# Fitting a nanobody to an acidic patch on ribosomal protein eL31

Acidic side chains are costly to bury: once stripped of water, they need hydrogen bonds or positive charges in return. How should a binder cover a site crowded with them? The target here is large ribosomal subunit protein eL31 from a Thermoproteota archaeon, and the binder is a nanobody.

Target sequence: MSVVAKIVREFVFRIGTTVRVKYPRKKRAARTAKLIKERVKRHMKLDEAVKVIMHPELNALIWSRGAENPPRTIKVRAEYDEEEGLVKILPAH

Starting nanobody: QVQLVESGGGLVQAGGSLRLSCAASGSTSSIVAMGWYRQAPGKERELVAAIYRSGRNTYYADSVKGRFTISRDNAKNTVYLQMNSLKPEDTAVYYCAARLRGQYPPYWGQGTQVTVSS

The predicted pose of the binder on its target:
């Protein structure tokens, strides 16, 4: 069994204003999560065949203050496994 | 450098089957995924099916799920697209594509025409 290095990128998303202007208050956390997935796929040029996995810790961070108050700025680490066709998105410090 | 050679296209009546083949040659050890795109006249090229090197992840467009099956012969660096229950809307040029590790644009084959008549 061989181990192949994953492609790792870190992003800082400043999305608090976008989410709060465009979406209902009760949907802010869900839309934050969706937007992070969309932006990671766009920035890493991943096609629609790539499966996106949100790490439970990242999801917990987004929802930690309820649906209406997600973090306004969030740093993530995206780990793309080209051979599996999947990207895992984790919180970064 | 990778070359892709498609075969198996043609004319078939609705409800029929075709099997497309794509043989990869050259620096094939760097291939991490292979797949099939199609483009009908006046439409954008769309991803139809893909298979990743691990073999654990396959992808199918919603329009072909349950009718098309992608498979890979690891020893021959060849991928196949079995197309069953063909419909006239499946008419298109089908392109084989190979994605290499760390590289953005995939390599493309020249395309093979599939025409499904009613």

All structures and outcomes come from computational prediction, without experimental confirmation. Numbering is sequential along each chain rather than by an antibody scheme.

The site centres on two target loops, Lys45–Val50 and Glu82–Glu84. Each candidate makes swaps in the nanobody and is compared with the reference, the best design so far, initially the starting sequence.

## Tyr52→Gly

Problem: What follows when CDR2 loses this aromatic side chain?

Solution: Predicted binding is reduced. Tyr52 rests against target Ala49 and Glu83–Gly85, and with glycine the model cannot place the binder reliably. The ring probably bridges the two loops.

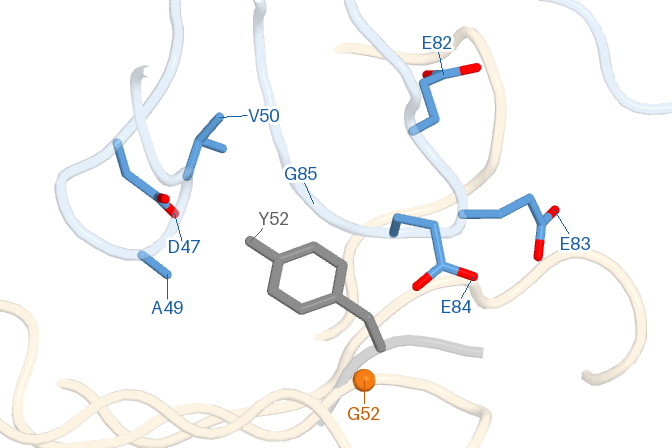
Tyr52→Gly near target Ala49 and Glu83–Gly85, with the old side chain gray, the new orange and target residues blue. The close-ups each come from a single predicted structure, whose polar contacts are dashed; only those that persist from model to model count as bonds in the text.

## Val32→Asp

Problem: How does an acid fare at this CDR1 position?

Solution: It comes out far behind in the prediction. Val32 lies against target Glu82 and Glu83, which likely repel aspartate; no dependable complex emerges.

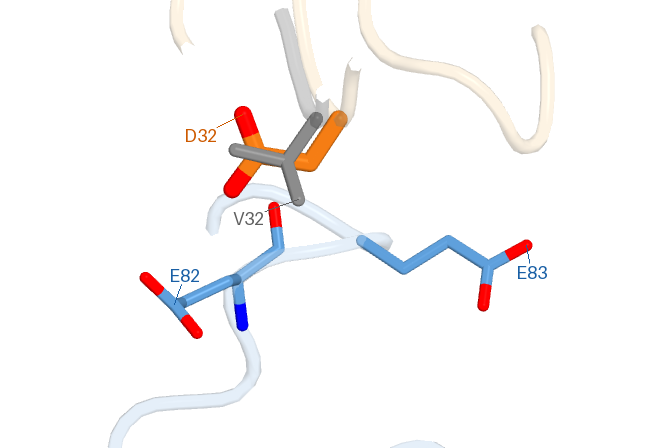
Val32→Asp beside target Glu82 and Glu83.

## Val32→Gly and Tyr52→Ile

Problem: What does shrinking both side chains do?

Solution: It reduces predicted binding and leaves the docking uncertain. Glycine removes the side chain facing target Glu82 and Glu83, while isoleucine lacks tyrosine's flat face. Either could be responsible.

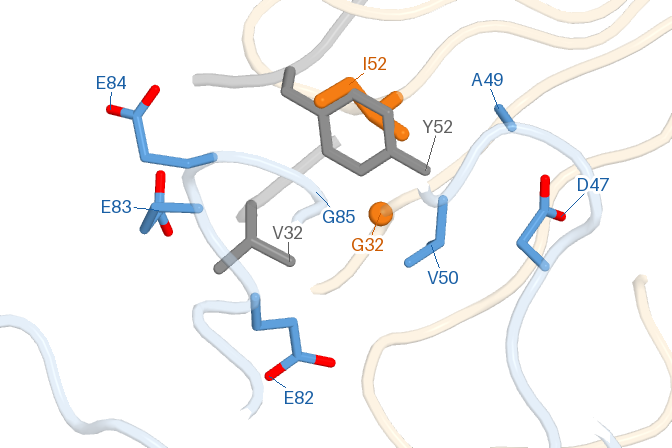
Val32→Gly and Tyr52→Ile near target Ala49 and Glu82–Gly85.

## Asn57→Ile

Problem: How does a hydrophobic residue compare with this CDR2 amide?

Solution: The candidate falls behind in the prediction. Asn57 hydrogen-bonds to target Lys51 and the backbone of Glu84 and Gly85. Isoleucine's side chain cannot, which may explain why its placement is unresolved.

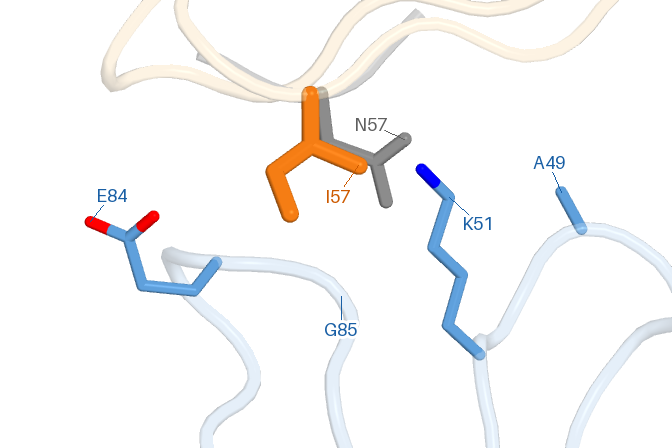
Asn57→Ile near target Lys51, Glu84 and Gly85.

## Arg56→Tyr and Asn57→Leu

Problem: What happens when these CDR2 neighbours become less polar?

Solution: Predicted binding is reduced, with no trustworthy binding geometry. The swaps remove Arg56's salt bridge to target Glu84 and Asn57's hydrogen-bonding amide, so their costs cannot be separated.

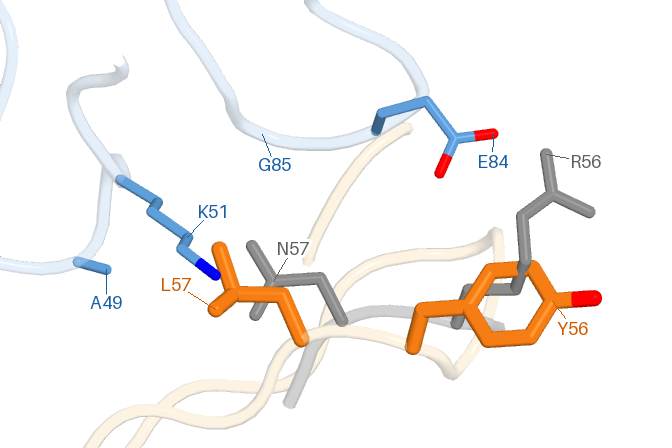
Arg56→Tyr and Asn57→Leu near target Lys51, Glu84 and Gly85.

## Arg53→Val

Problem: What is the effect of removing this CDR2 charge?

Solution: Predicted binding is improved, making this the reference. Valine gives up arginine's salt bridge to target Glu83 but still leans on it, and binder Asn57 gains a hydrogen bond to the target's Ala49 backbone. The bridge may be redundant, since binder Arg101 also pairs with Glu83.

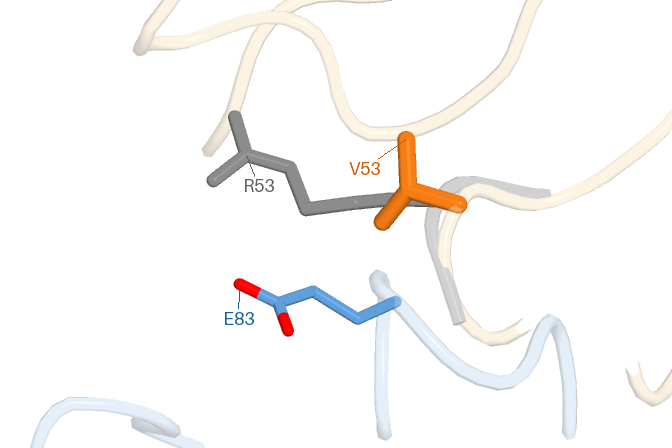
Arg53→Val beside target Glu83.

## Arg56→His and Arg101→His

Problem: How do histidines compare with these CDR2 and CDR3 arginines?

Solution: Predicted binding is essentially unchanged, so the reference stays. Arg56 now only grazes the target, whereas His56 hydrogen-bonds to its Glu84. His101 loses the salt bridge to target Glu83, merely brushing Val4 and Glu82. Gain and loss may cancel.

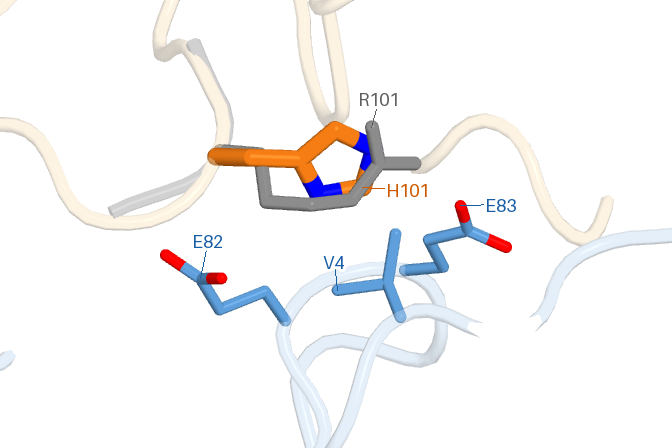
Arg101→His near target Val4, Glu82 and Glu83.

## Tyr104→Phe

Problem: Does this CDR3 hydroxyl matter?

Solution: Removing it leaves predicted binding about level. Either ring lies against target Lys45, suggesting that the hydroxyl adds little.

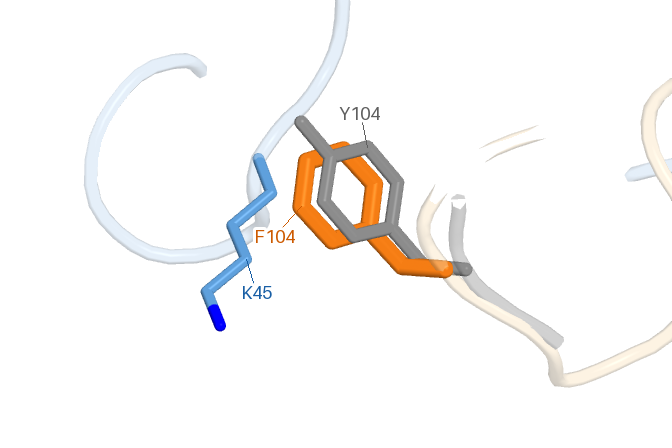
Tyr104→Phe beside target Lys45.

## Arg101→His and Gly102→Tyr

Problem: What comes of reshaping CDR3 this way?

Solution: The candidate roughly ties with the reference in the prediction. Tyr102 keeps glycine's backbone hydrogen bond to target Glu82 and adds contact with Ile7, Leu46 and Tyr80. However, His101 only rests on Glu82, the Glu83 salt bridge disappears, and binder Val32, Asn57 and Tyr104 lose contacts, perhaps offsetting the gain.

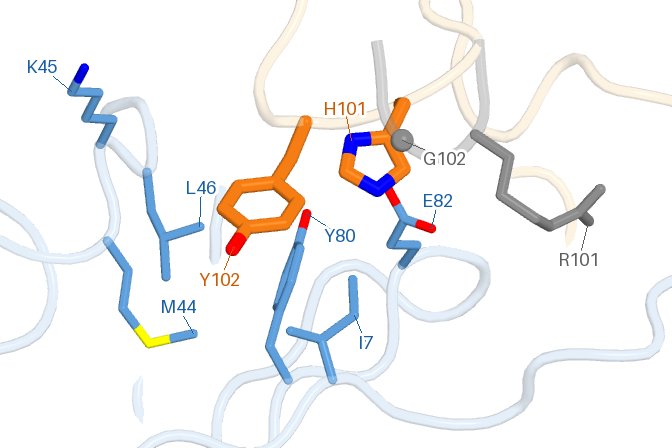
Arg101→His and Gly102→Tyr near target Ile7, Leu46, Tyr80 and Glu82, with the old binder overlaid on the new pose.

## Ala50→Leu and Gln103→His

Problem: How do these swaps in CDR2 and CDR3 fare together?

Solution: Predicted binding hardly changes. Leu50 meets target Ala49 more fully than alanine does, while His103, like glutamine, only skims Glu82. Binder Tyr37 gains a hydrogen bond to target Asp47, but binder Tyr52 and Val53 lose packing, an apparently even trade.

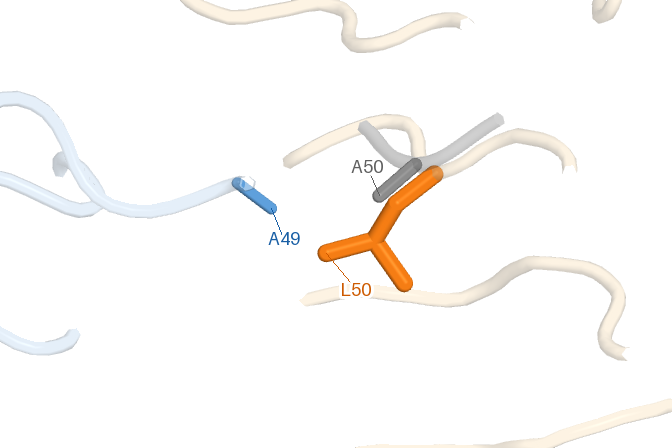
Ala50→Leu beside target Ala49.

## Ala33→Leu

Problem: What does a larger hydrophobic residue do here in CDR1?

Solution: It comes out ahead in the prediction and joins Val53 in the reference. Alanine makes no lasting contact, but leucine reaches target Asp47. Binder Tyr52 and Arg99 also engage Asp47, and Tyr52 meets target Val50, although some contacts with Glu83 and Ala49 fade. Leucine plausibly fills a gap while its polar neighbours satisfy the acid.

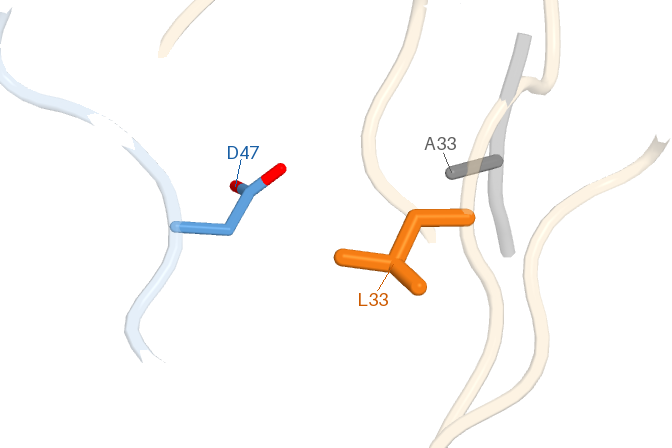
Ala33→Leu beside target Asp47.

## Arg101→Tyr

Problem: How does an aromatic ring compare with this CDR3 arginine?

Solution: Predicted binding is reduced. Tyrosine trades the salt bridge to target Glu83 for packing on Glu82, and binder Val53 and Ser54 lose contacts with Glu83. Since the His101 candidates hold level without the bridge, albeit with partner swaps, the disturbance to CDR2 may matter too.

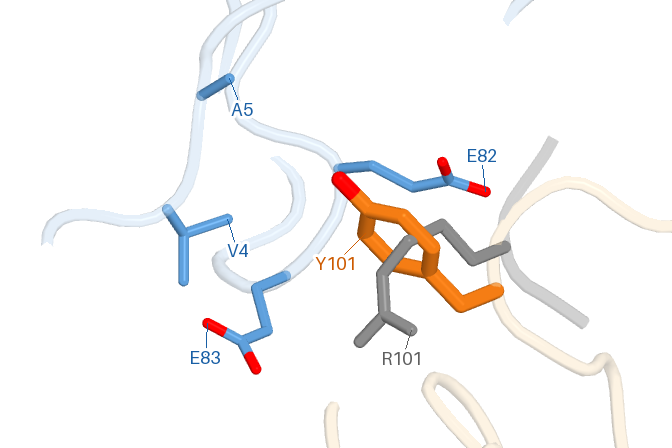
Arg101→Tyr near target Glu82 and Glu83.

## Tyr104→His

Problem: What does a smaller, polar ring do here in CDR3?

Solution: Predicted binding is about the same. In this reference Tyr104 hydrogen-bonds to the backbone of target Lys45, and histidine does likewise. The position seems tolerant of different rings.

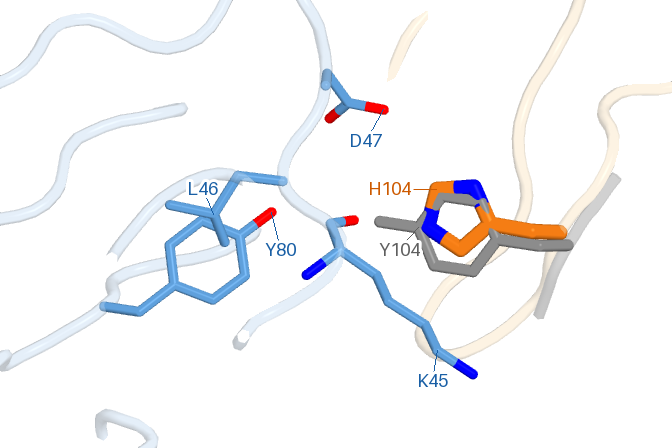
Tyr104→His near target Lys45.

## Tyr59→Met

Problem: How does a flexible chain compare with this CDR2 ring?

Solution: Predicted binding is sharply reduced. Both residues touch target Ala49, but binder Tyr52 loses target Val50 and binder Ser54 loosens from Glu83 and Glu84. The ring may brace CDR2, though the contacts do not fully explain so large a drop.

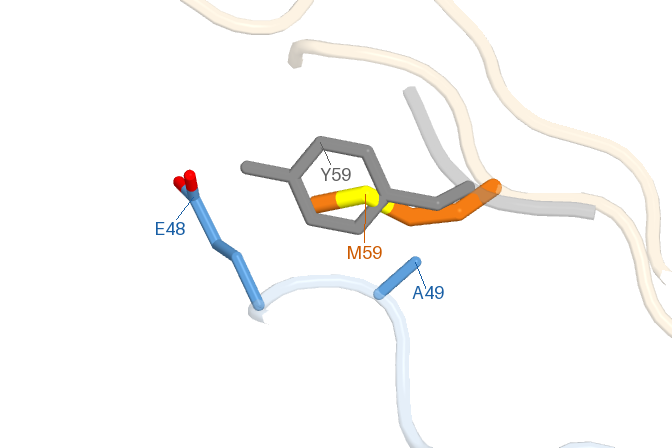
Tyr59→Met near target Glu48 and Ala49.

## Tyr52→Phe and Pro106→Tyr

Problem: What results from removing a CDR2 hydroxyl and adding a CDR3 tyrosine?

Solution: Predicted binding is improved, and both swaps enter the reference. Phe52 lets go of target Asp47 but stays against Ala49, Val50, Glu84 and Gly85. Tyr106, replacing a proline with no steady contact, now hydrogen-bonds to Asp47. Binder Tyr59 gains a hydrogen bond to target Glu48, while binder Arg99 releases target Tyr80 and Glu82. Neither swap can be credited alone.

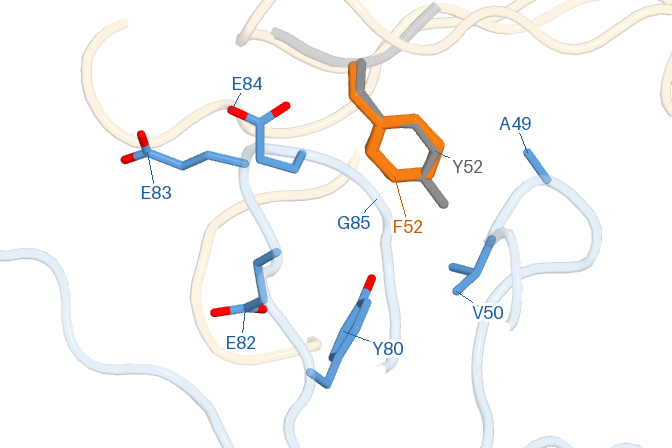
Tyr52→Phe near target Ala49, Val50, Glu84 and Gly85.

## Ser54→Arg

Problem: What does an extra positive charge in CDR2 do?

Solution: The candidate comes out behind in the prediction. Ser54 hydrogen-bonds to target Glu84 and the Glu83 backbone. Arginine exchanges these bonds for a salt bridge to Glu83, and binder Val32, Val53 and Asn57 lose contacts with that loop. A close fit seems worth more than charge here.

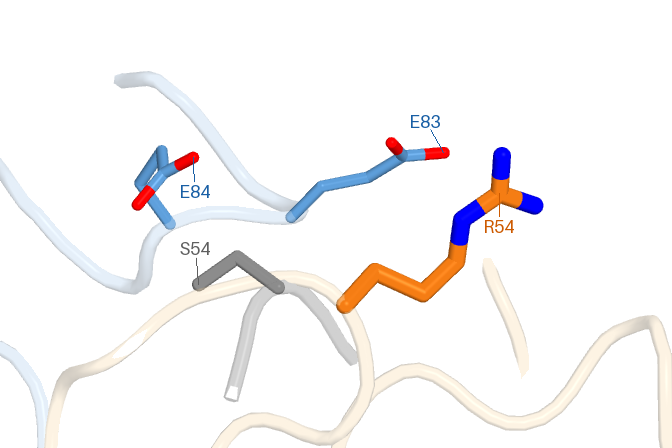
Ser54→Arg beside target Glu83 and Glu84.

## Val32→Gln and Gln103→Tyr

Problem: How do these larger CDR1 and CDR3 residues fare?

Solution: Together they reduce predicted binding. Gln32 keeps target Glu82 but loses Glu83. Gln103, by now touching target Ile7 and hydrogen-bonding to Glu82 and the Met44 backbone, gives way to a tyrosine that only rests on Lys45. Binder Arg101's salt bridge also goes. Either swap could be the cause.

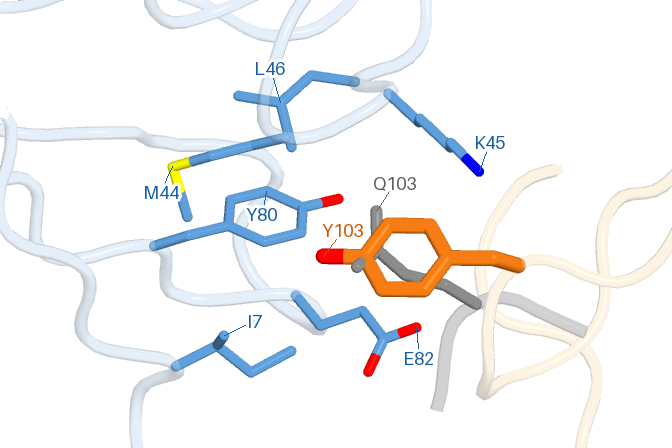
Gln103→Tyr near target Ile7, Met44, Lys45 and Glu82.

## Leu33→His

Problem: How does a polar ring compare with leucine in CDR1?

Solution: It trails the reference in the prediction. Histidine scarcely reaches target Asp47, binder Arg99 loses its salt bridge there, and binder Tyr59 loses its hydrogen bond to target Glu48. Leucine's shape probably supports this network.

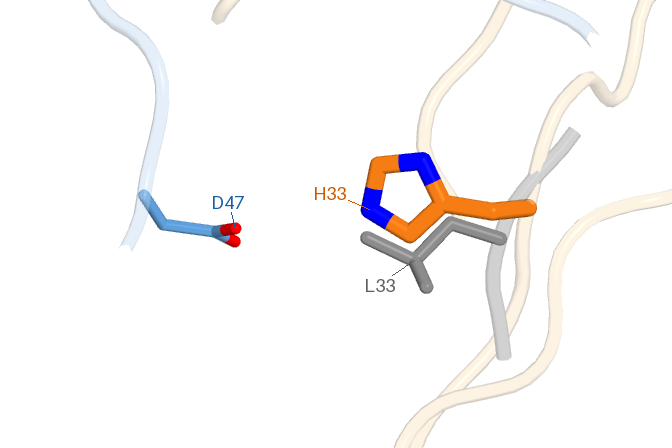
Leu33→His beside target Asp47.

## Asn57→Pro and Arg99→His

Problem: What happens when CDR2 gains a proline and CDR3 a histidine?

Solution: Predicted binding is greatly reduced, and the model settles on no reliable complex. Proline removes Asn57's hydrogen-bonding amide and may distort the loop, while mostly neutral histidine is a poor substitute in Arg99's salt bridge to target Asp47. Their shares are unknown.

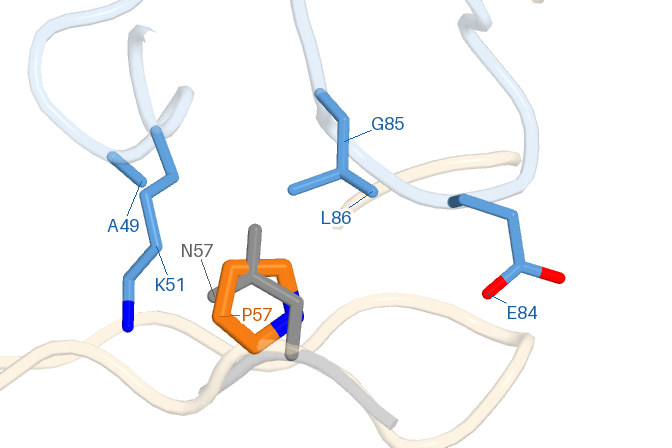
Asn57→Pro near target Lys51, Glu84 and Gly85.

## What this target wants

The best design carries Ala33→Leu, Tyr52→Phe, Arg53→Val and Pro106→Tyr. It comes out far ahead of the start in the prediction, with a confidently modelled interface.

Final nanobody: QVQLVESGGGLVQAGGSLRLSCAASGSTSSIVLMGWYRQAPGKERELVAAIFVSGRNTYYADSVKGRFTISRDNAKNTVYLQMNSLKPEDTAVYYCAARLRGQYPYYWGQGTQVTVSS

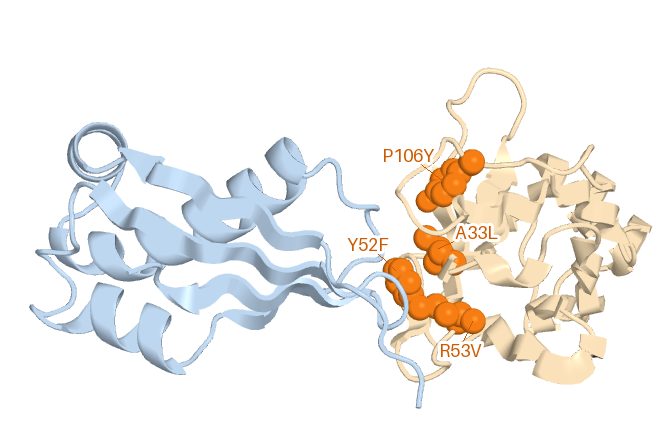
The final complex, with the target pale blue, the binder pale orange and side chains that differ from the start as orange spheres.

The predictions favor close packing around the acids, supported by well-placed polar partners. For the target's Glu82–Glu84 loop, that means compact valines at binder positions 32 and 53, a small hydrogen-bonding Ser54, and the amide of Asn57, which also reaches target Lys51. Arg56 and Arg101 supply salt bridges, though histidines at both are tolerated together, and the Gly102 and Gln103 backbones hold target Glu82.

On the other loop, the predictions favor hydrophobic Leu33, positive Arg99 and hydrogen-bonding Tyr106 around target Asp47, with Tyr59 against Glu48 and Ala49. An aromatic ring at binder position 52 spans both loops, while position 104 accepts several rings.

The predictions disfavor an acid at binder position 32, histidine at 33, tyrosine at 101, nonpolar replacements for Asn57, and losing the rings at 52 or 59. Positive charge alone is a poor guide on this acidic site: at positions 53 and 54, smaller neutral residues come out ahead of arginine in the prediction.